The target is the bacterial ribonuclease VapC.

Target sequence: MMKLTLDSSVIIAALRKQEPMHHQCRLLLQQVKEGKYMALESAIVLVEVTAAIRRRTGSRRLARQVRENLLQLDFLFFLELTESRMNSAARIGERVSLKGMDAIIAQVAEEEDSVLVTLDREFAEKVAEIVSVEEVEKLLAEG

Starting binder sequence: NELSEEEKERKERELNEEIEDNMEKFQEILKEYFKVEKELEAVEEEEEEEESEEGEEEAEELREELEKLEKEAKKYKDKIKKLIQEKDKVRQ

All structures and binding outcomes here are computer predictions, not measurements.

## Mutant 1

Q: Is Glu20 to Asp, in the binder's first helix, predicted to strengthen binding?

A: No, predicted binding stays roughly where it was. The shorter acid keeps the salt bridge to target Lys3 and adds contact with target Met1, so either length seems to serve. The starting design remains the parent sequence.

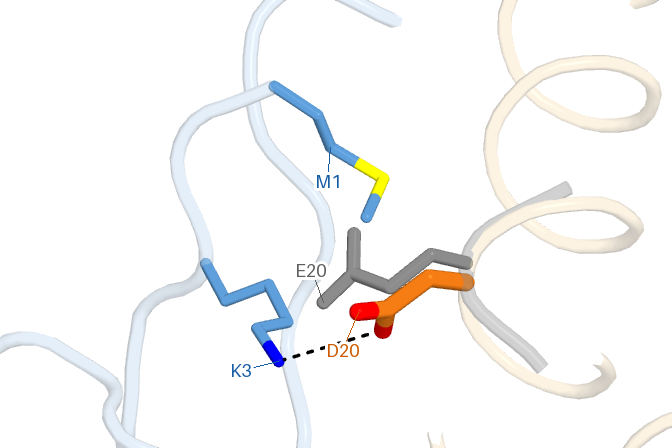
Glu20 to Asp near target Met1 and Lys3, with the old side chain gray, the new one orange and target residues blue. Throughout, dashed lines are the polar contacts of just the one model drawn; the text counts only contacts that most of the models share.

## Mutant 2

Q: Is Asp88 to Leu, in the second helix, likely to harm binding?

A: No, it is predicted to be neutral and is not kept. Asp88 hydrogen-bonds to target Thr82 and touches Arg85, but sits near the like-charged Glu111. Leucine simply rests against Glu111, so the relief from repulsion may be offset by the lost contacts.

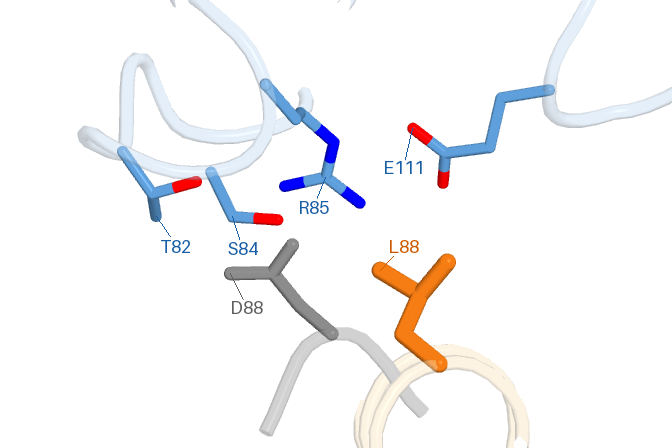
Asp88 to Leu near target Thr82, Arg85 and Glu111.

## Mutant 3

Q: Is the binder expected to bind better with Glu20 to Tyr, Leu30 to Ile and Arg91 to Lys?

A: No, predicted binding is worse, and the parent sequence stands. Tyr20 trades the salt bridge with target Lys3 for contact with Met1. Ile30 touches target Glu34 as well as Gly35, while position 91 only grazes the target either way. The lost charge pair is a plausible cost, but no mutation is tested alone here.

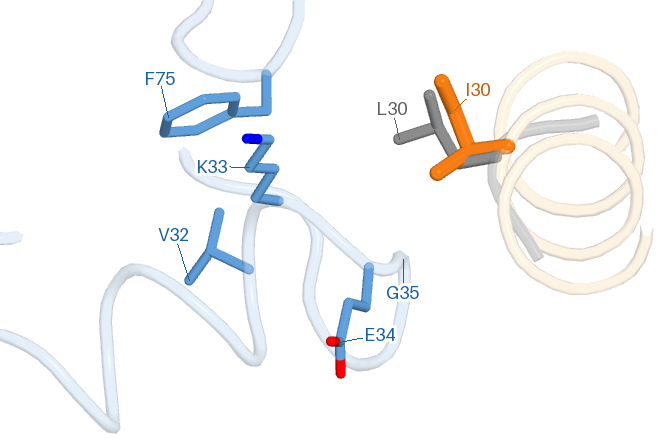
Leu30 to Ile near target Glu34, Gly35 and Phe75.

## Mutant 4

Q: Is Met23 to Ile, in the first helix, bad news for binding?

A: Yes, predicted binding suffers, so methionine stays. Its long, flexible side chain lies against target Met1, Met38 and Leu40. The shorter, branched isoleucine misses Leu40, suggesting that this hydrophobic patch rewards reach.

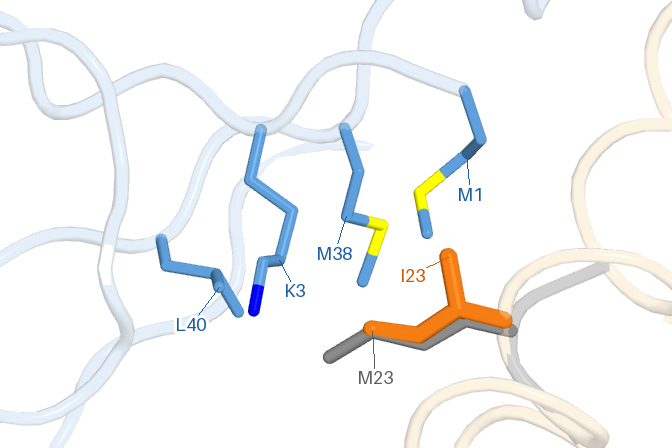
Met23 to Ile near target Met1, Met38 and Leu40.

## Mutant 5

Q: If Gln85 to Ser were made in the second helix, would binding suffer?

A: No, it is expected to hold steady. Serine gives up glutamine's hydrogen bond to target Glu80 and finds no lasting replacement, so that bond appears dispensable. The parent sequence is unchanged.

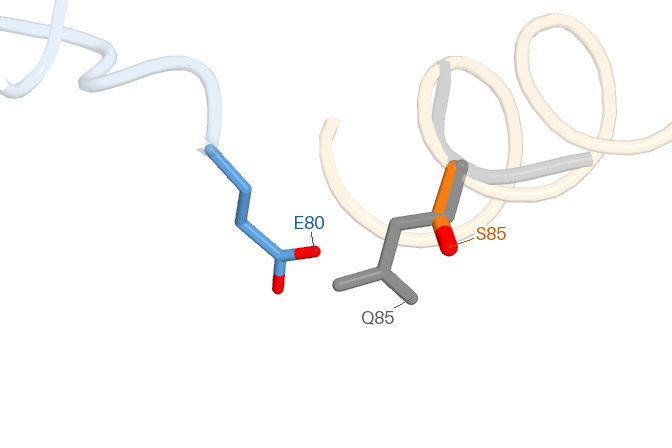
Gln85 to Ser near target Glu80.

## Mutant 6

Q: Does the Lys77 to Glu mutant hold onto the target as well as before?

A: No, it is predicted to hold less well and is dropped. From the second helix, Lys77 hydrogen-bonds to the backbone of target loop residues Leu73, Asp74 and Leu76. Glutamate still touches target Asp74 and Phe77, but it cannot donate those bonds and brings negative charge next to Asp74. Both effects probably count against it.

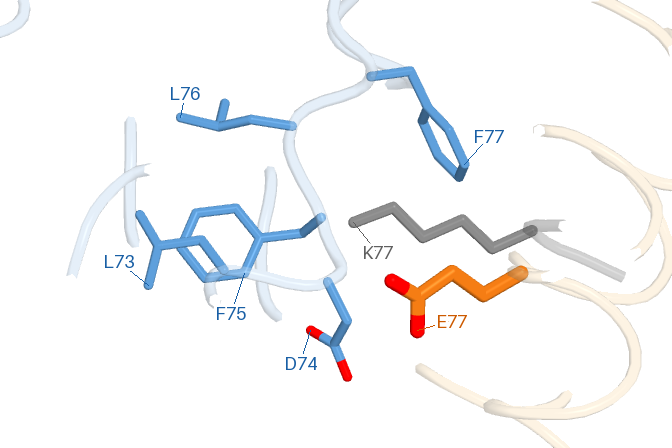
Lys77 to Glu near target Leu73, Asp74, Leu76 and Phe77.

## Mutant 7

Q: Does Phe34 to Ala, in the first helix, strengthen the binder's hold?

A: Yes, it strengthens predicted binding, and this mutant becomes the parent sequence. Both side chains touch target Glu34, so the ring may be needless bulk beside an acidic residue. Farther away, binder Asp88 loses its bond to target Thr82 and gains a salt bridge with Arg85. The contacts alone do not clearly explain the gain.

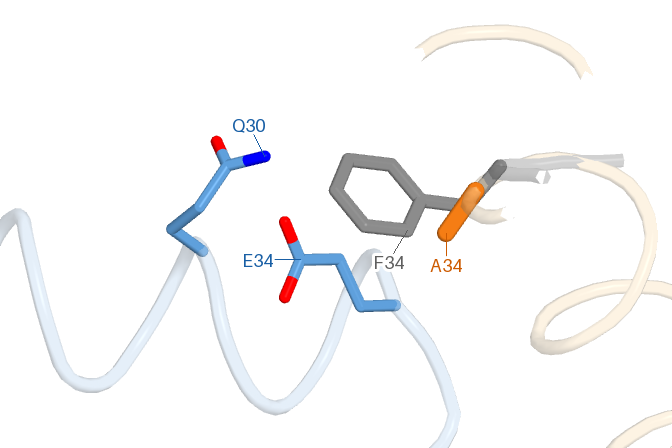
Phe34 to Ala near target Gln30 and Glu34.

## Mutant 8

Q: Is Asn1 to His, at the binder's N-terminus, likely to be harmful?

A: No, the prediction is neutral. Neither residue makes lasting contact with the target, and the mutation is not carried forward.

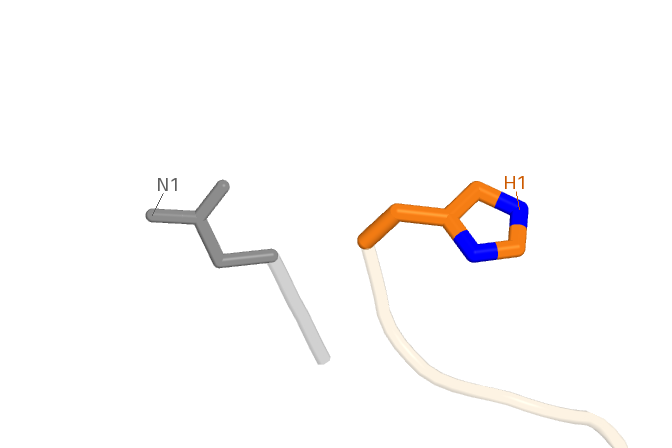
Asn1 to His, with no target residue close enough to draw.

## Mutant 9

Q: Does the binder bind better with Gln27 to Val, Ile80 to Phe and Arg91 to Tyr?

A: No, it is predicted to bind far worse, and all three are discarded. Val27, in the first helix, cannot make glutamine's hydrogen bond to the backbone of target Gly35. In the second helix, Phe80 spreads from target Phe77 onto Leu40 and Leu79, while Tyr91 loses arginine's salt bridge to Glu111. Lost polar bonds or crowding by the new ring could be responsible.

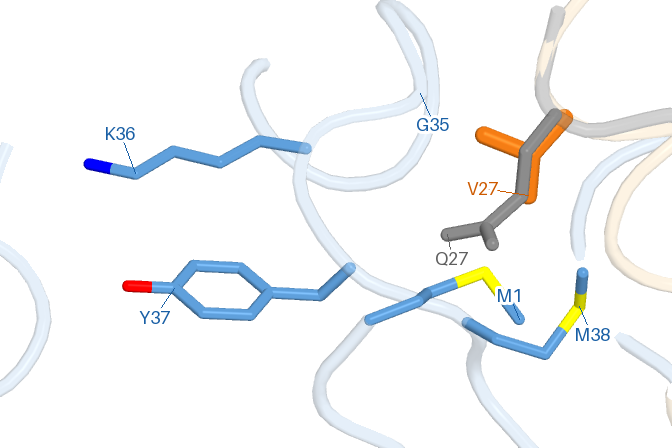
Gln27 to Val near target Met1, Gly35 and Met38.

## Mutant 10

Q: Is Asp88 to Gln bad news for binding?

A: No, good news: predicted binding rises, and Gln88 joins Ala34 in the parent sequence. Asp88 pairs with target Arg85 but lies near the acidic Glu80 and Glu111. Glutamine removes that repulsion, still touches Arg85 and hydrogen-bonds to Glu111. Leucine also removed the charge, in an earlier parent sequence, without a gain, so being polar as well as neutral may matter.

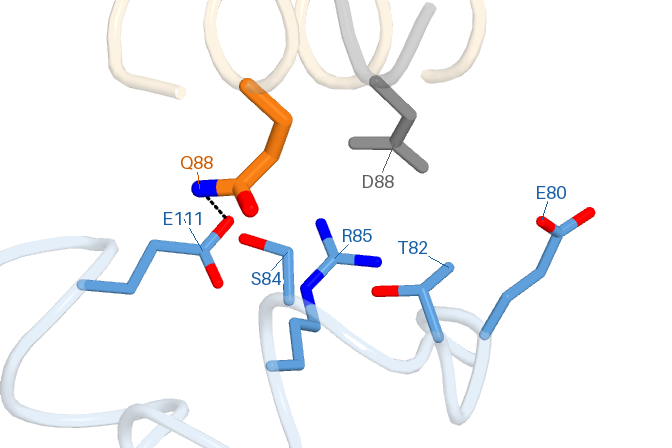
Asp88 to Gln near target Glu80, Arg85 and Glu111.

## Mutant 11

Q: If Gln27 to Arg were made, would binding suffer?

A: Yes, predicted binding falls sharply, so Gln27 stays. Arginine keeps the hydrogen bond to target Gly35 but trades contact with Met38 for Phe75. The binder shifts, pulling its Met23 off target Leu40 and its Phe26 off Met38. The long, charged side chain seems a poor fit here, even with the backbone bond intact.

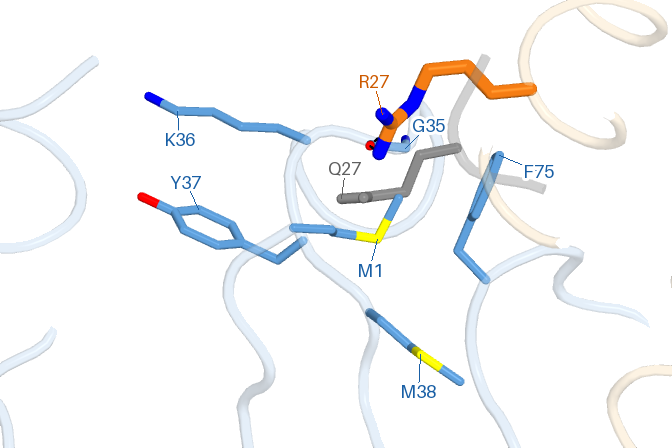
Gln27 to Arg near target Gly35, Met38 and Phe75.

## Mutant 12

Q: Does the Tyr33 to Arg mutant, altered in the first helix, hold on as well as before?

A: No, its predicted hold is weaker, and it is set aside. Tyr33 has no lasting target contact, whereas arginine forms a salt bridge with target Asp74. However, the binder shifts, and again its Met23 leaves target Leu40 and its Phe26 leaves Met38. The new charge pair apparently does not repay the disturbed packing.

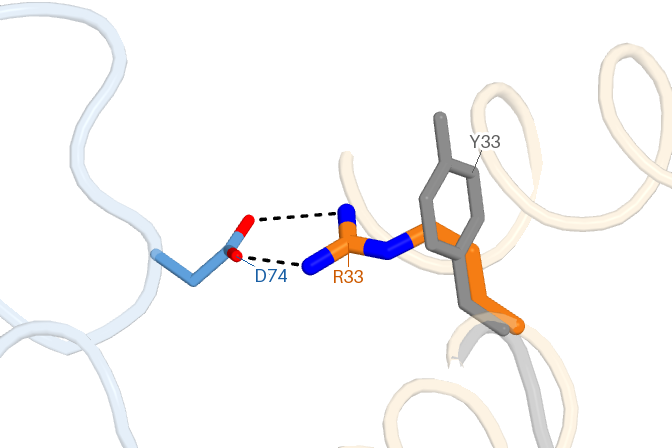
Tyr33 to Arg near target Asp74, with the old binder laid onto the new pose.

## Mutant 13

Q: Does Phe26 to Trp, in the first helix, strengthen binding?

A: No, predicted binding gets much weaker, and phenylalanine is retained. Phe26 sits against target Met38 and Phe77, and tryptophan adds Phe75. Yet binder Met23 loses target Leu40, Gln27 loses Met38 and Lys31 loses Gly35. The larger ring may prop its neighbours away from the surface.

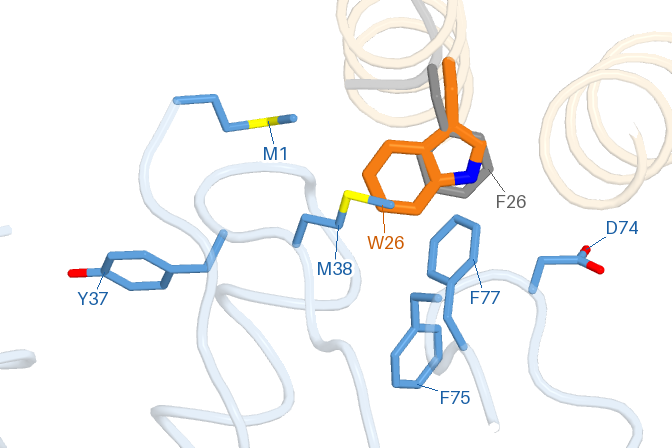
Phe26 to Trp near target Met38, Phe75 and Phe77.

## Mutant 14

Q: Are Lys74 to His, Lys81 to Tyr and Ile84 to Arg, all in the second helix, likely to be harmful?

A: Yes, together they are predicted to be harmful, and none is kept. His74 gains a hydrogen bond to target Asp74. Tyr81 loses lysine's contact with target Phe77 and only brushes Phe78. Arg84 replaces packing against target Leu79 and Glu112 with a salt bridge to Glu112, and binder Gln88 lets go of Glu111. Lost packing may outweigh the new polar bonds, though no single mutation can be blamed.

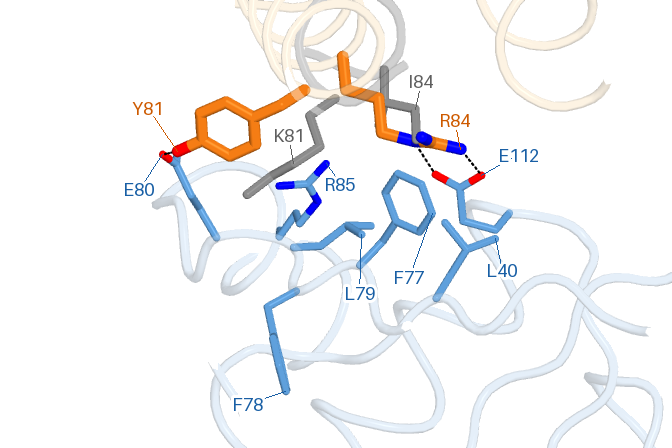
Ile84 to Arg and Lys81 to Tyr near target Phe77, Phe78, Leu79 and Glu112.

## Mutant 15

Q: Does the binder bind better with Arg91 to Val, near the end of the second helix?

A: No, predicted binding is about the same. In this parent sequence Arg91 has no lasting target contact, and valine makes none either. Arginine stays.

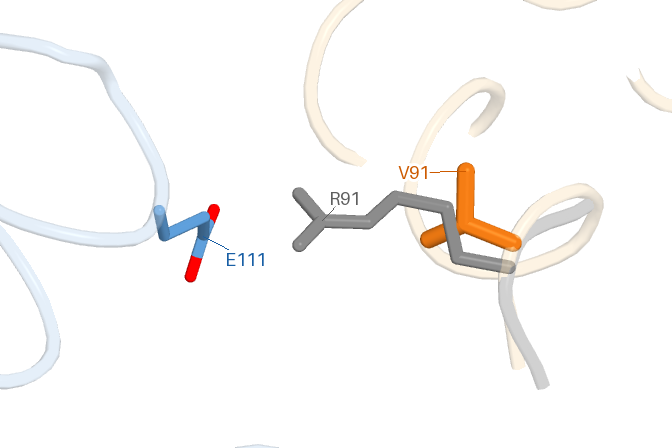
Arg91 to Val near target Glu111.

## Mutant 16

Q: Is Arg91 to Lys bad news for binding?

A: No, the predicted effect is neutral, and the parent sequence stands. Lysine keeps the charge but also fails to engage the target. This hints that the loss in mutant 3 came from position 20 or 30, although the parent sequence differed then.

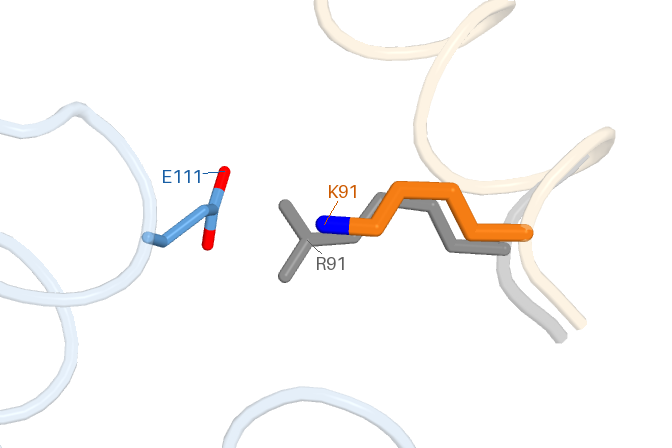
Arg91 to Lys near target Glu111.

## Mutant 17

Q: If Gln27 to Asn, Ala73 to Leu and Lys87 to Arg were made, would binding suffer?

A: No, it is predicted to improve, and all three enter the parent sequence. The shorter Asn27 gives up target Met38 but hydrogen-bonds to the backbone of both Gly35 and Tyr37. In the second helix, Leu73 reaches target Asp74, which alanine did not, and Arg87 forms salt bridges with Glu111 and Glu112, where lysine paired only with Glu112. Binder Phe26 and Leu30 also settle against target Phe75, while Gln88 loses its hydrogen bond to Glu111. The credit belongs to the set as a whole.

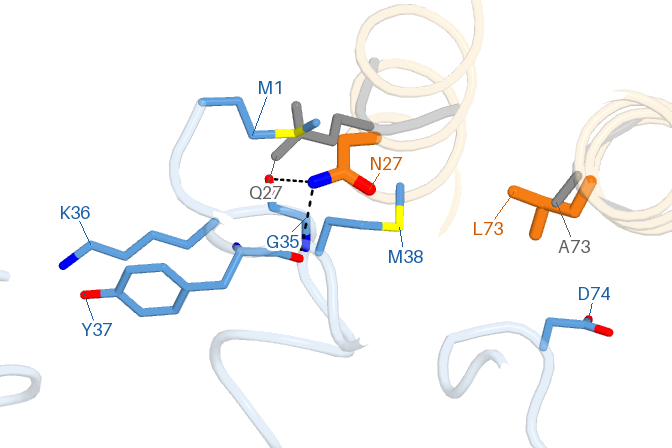
Gln27 to Asn and Ala73 to Leu near target Gly35, Tyr37 and Asp74.

## Mutant 18

Q: With Asn27 to Phe, Glu37 to Asp and Arg87 to Ala, does the binder hold on as well as before?

A: No, it is predicted to hold far less well, and the set is dropped. Phe27 lies against the target's Gly35 loop but cannot make asparagine's backbone bonds, and Ala87 loses the salt bridges to target Glu111 and Glu112. Asp37, in the first helix, gains one with target Lys33. Binder Met23 and Phe26 again part from target Leu40 and Met38, respectively. Any of the losses could contribute.

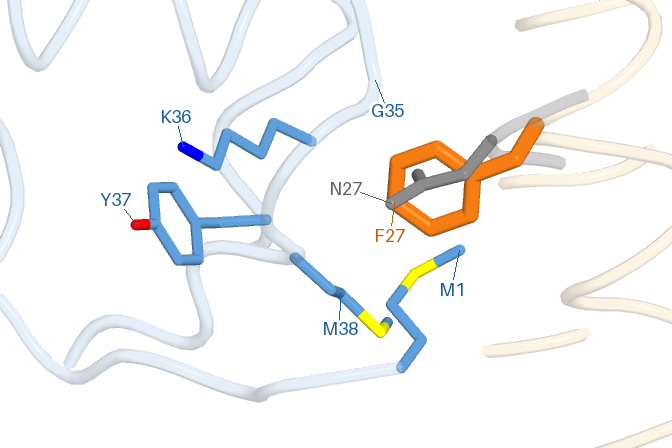
Asn27 to Phe near target Gly35, Tyr37 and Met38.

## Mutant 19

Q: Does Phe26 to Tyr strengthen binding?

A: No, predicted binding gets weaker, so Phe26 stays. Tyrosine keeps contact with target Met38 and Phe77 and adds a hydrogen bond to the backbone of Asp74, but both it and binder Leu30 lose Phe75. As with tryptophan, enlarging this side chain seems to disturb the surrounding packing.

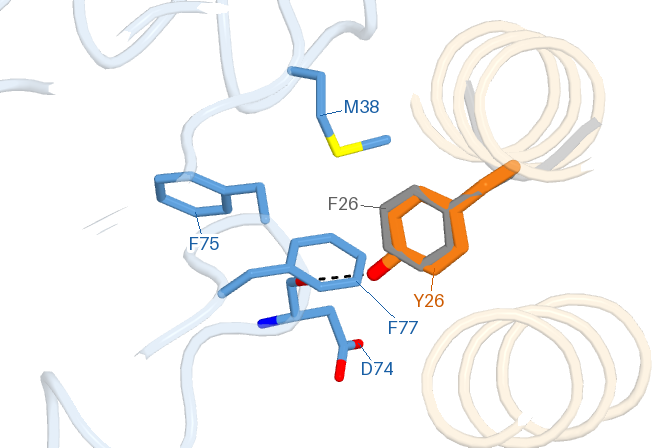
Phe26 to Tyr near target Met38, Asp74, Phe75 and Phe77.

## What the target wants

The best design is mutant 17, which carries Gln27 to Asn, Phe34 to Ala, Ala73 to Leu, Lys87 to Arg and Asp88 to Gln. It is predicted to bind far better than the starting design, with a confidently modelled interface.

Final binder sequence: NELSEEEKERKERELNEEIEDNMEKFNEILKEYAKVEKELEAVEEEEEEEESEEGEEEAEELREELEKLEKELKKYKDKIKKLIQERQKVRQ

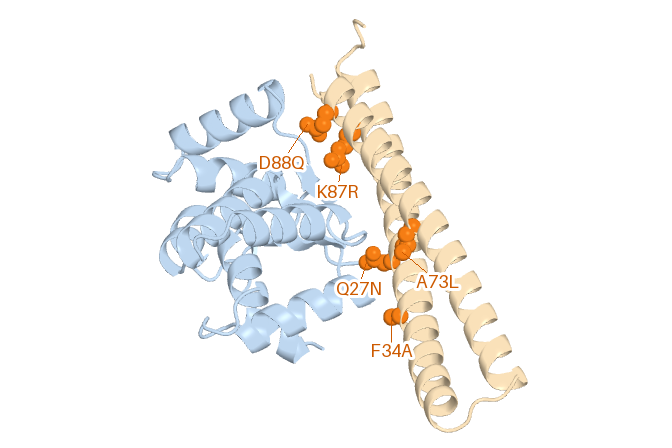
The final complex, with the target pale blue, the binder pale orange and side chains that differ from the start as orange spheres.

On the binder's first helix, the predictions favor a long, flexible methionine at 23 and phenylalanine at 26, together covering target Met1, Met38, Leu40, Phe75 and Phe77. They favor a modest amide at 27 that bonds to the backbone of the target's Gly35 loop, and alanine over phenylalanine at 34.

On the second helix, they favor lysine at 77 to bond with the backbone around target Asp74, and neutral, polar glutamine at 88. Leu73 against target Asp74 and Arg87 bridging Glu111 and Glu112 belong to the best design, though their benefit, like that of Asn27, is seen only in combination. Binder positions 1, 85 and 91 tolerate the single mutations tried.

The predictions disfavor isoleucine at 23, larger rings at 26, arginine at 27 or 33, and an acid at 77. Above all, they warn against gaining a contact at the cost of the packing on target Met38 and Leu40.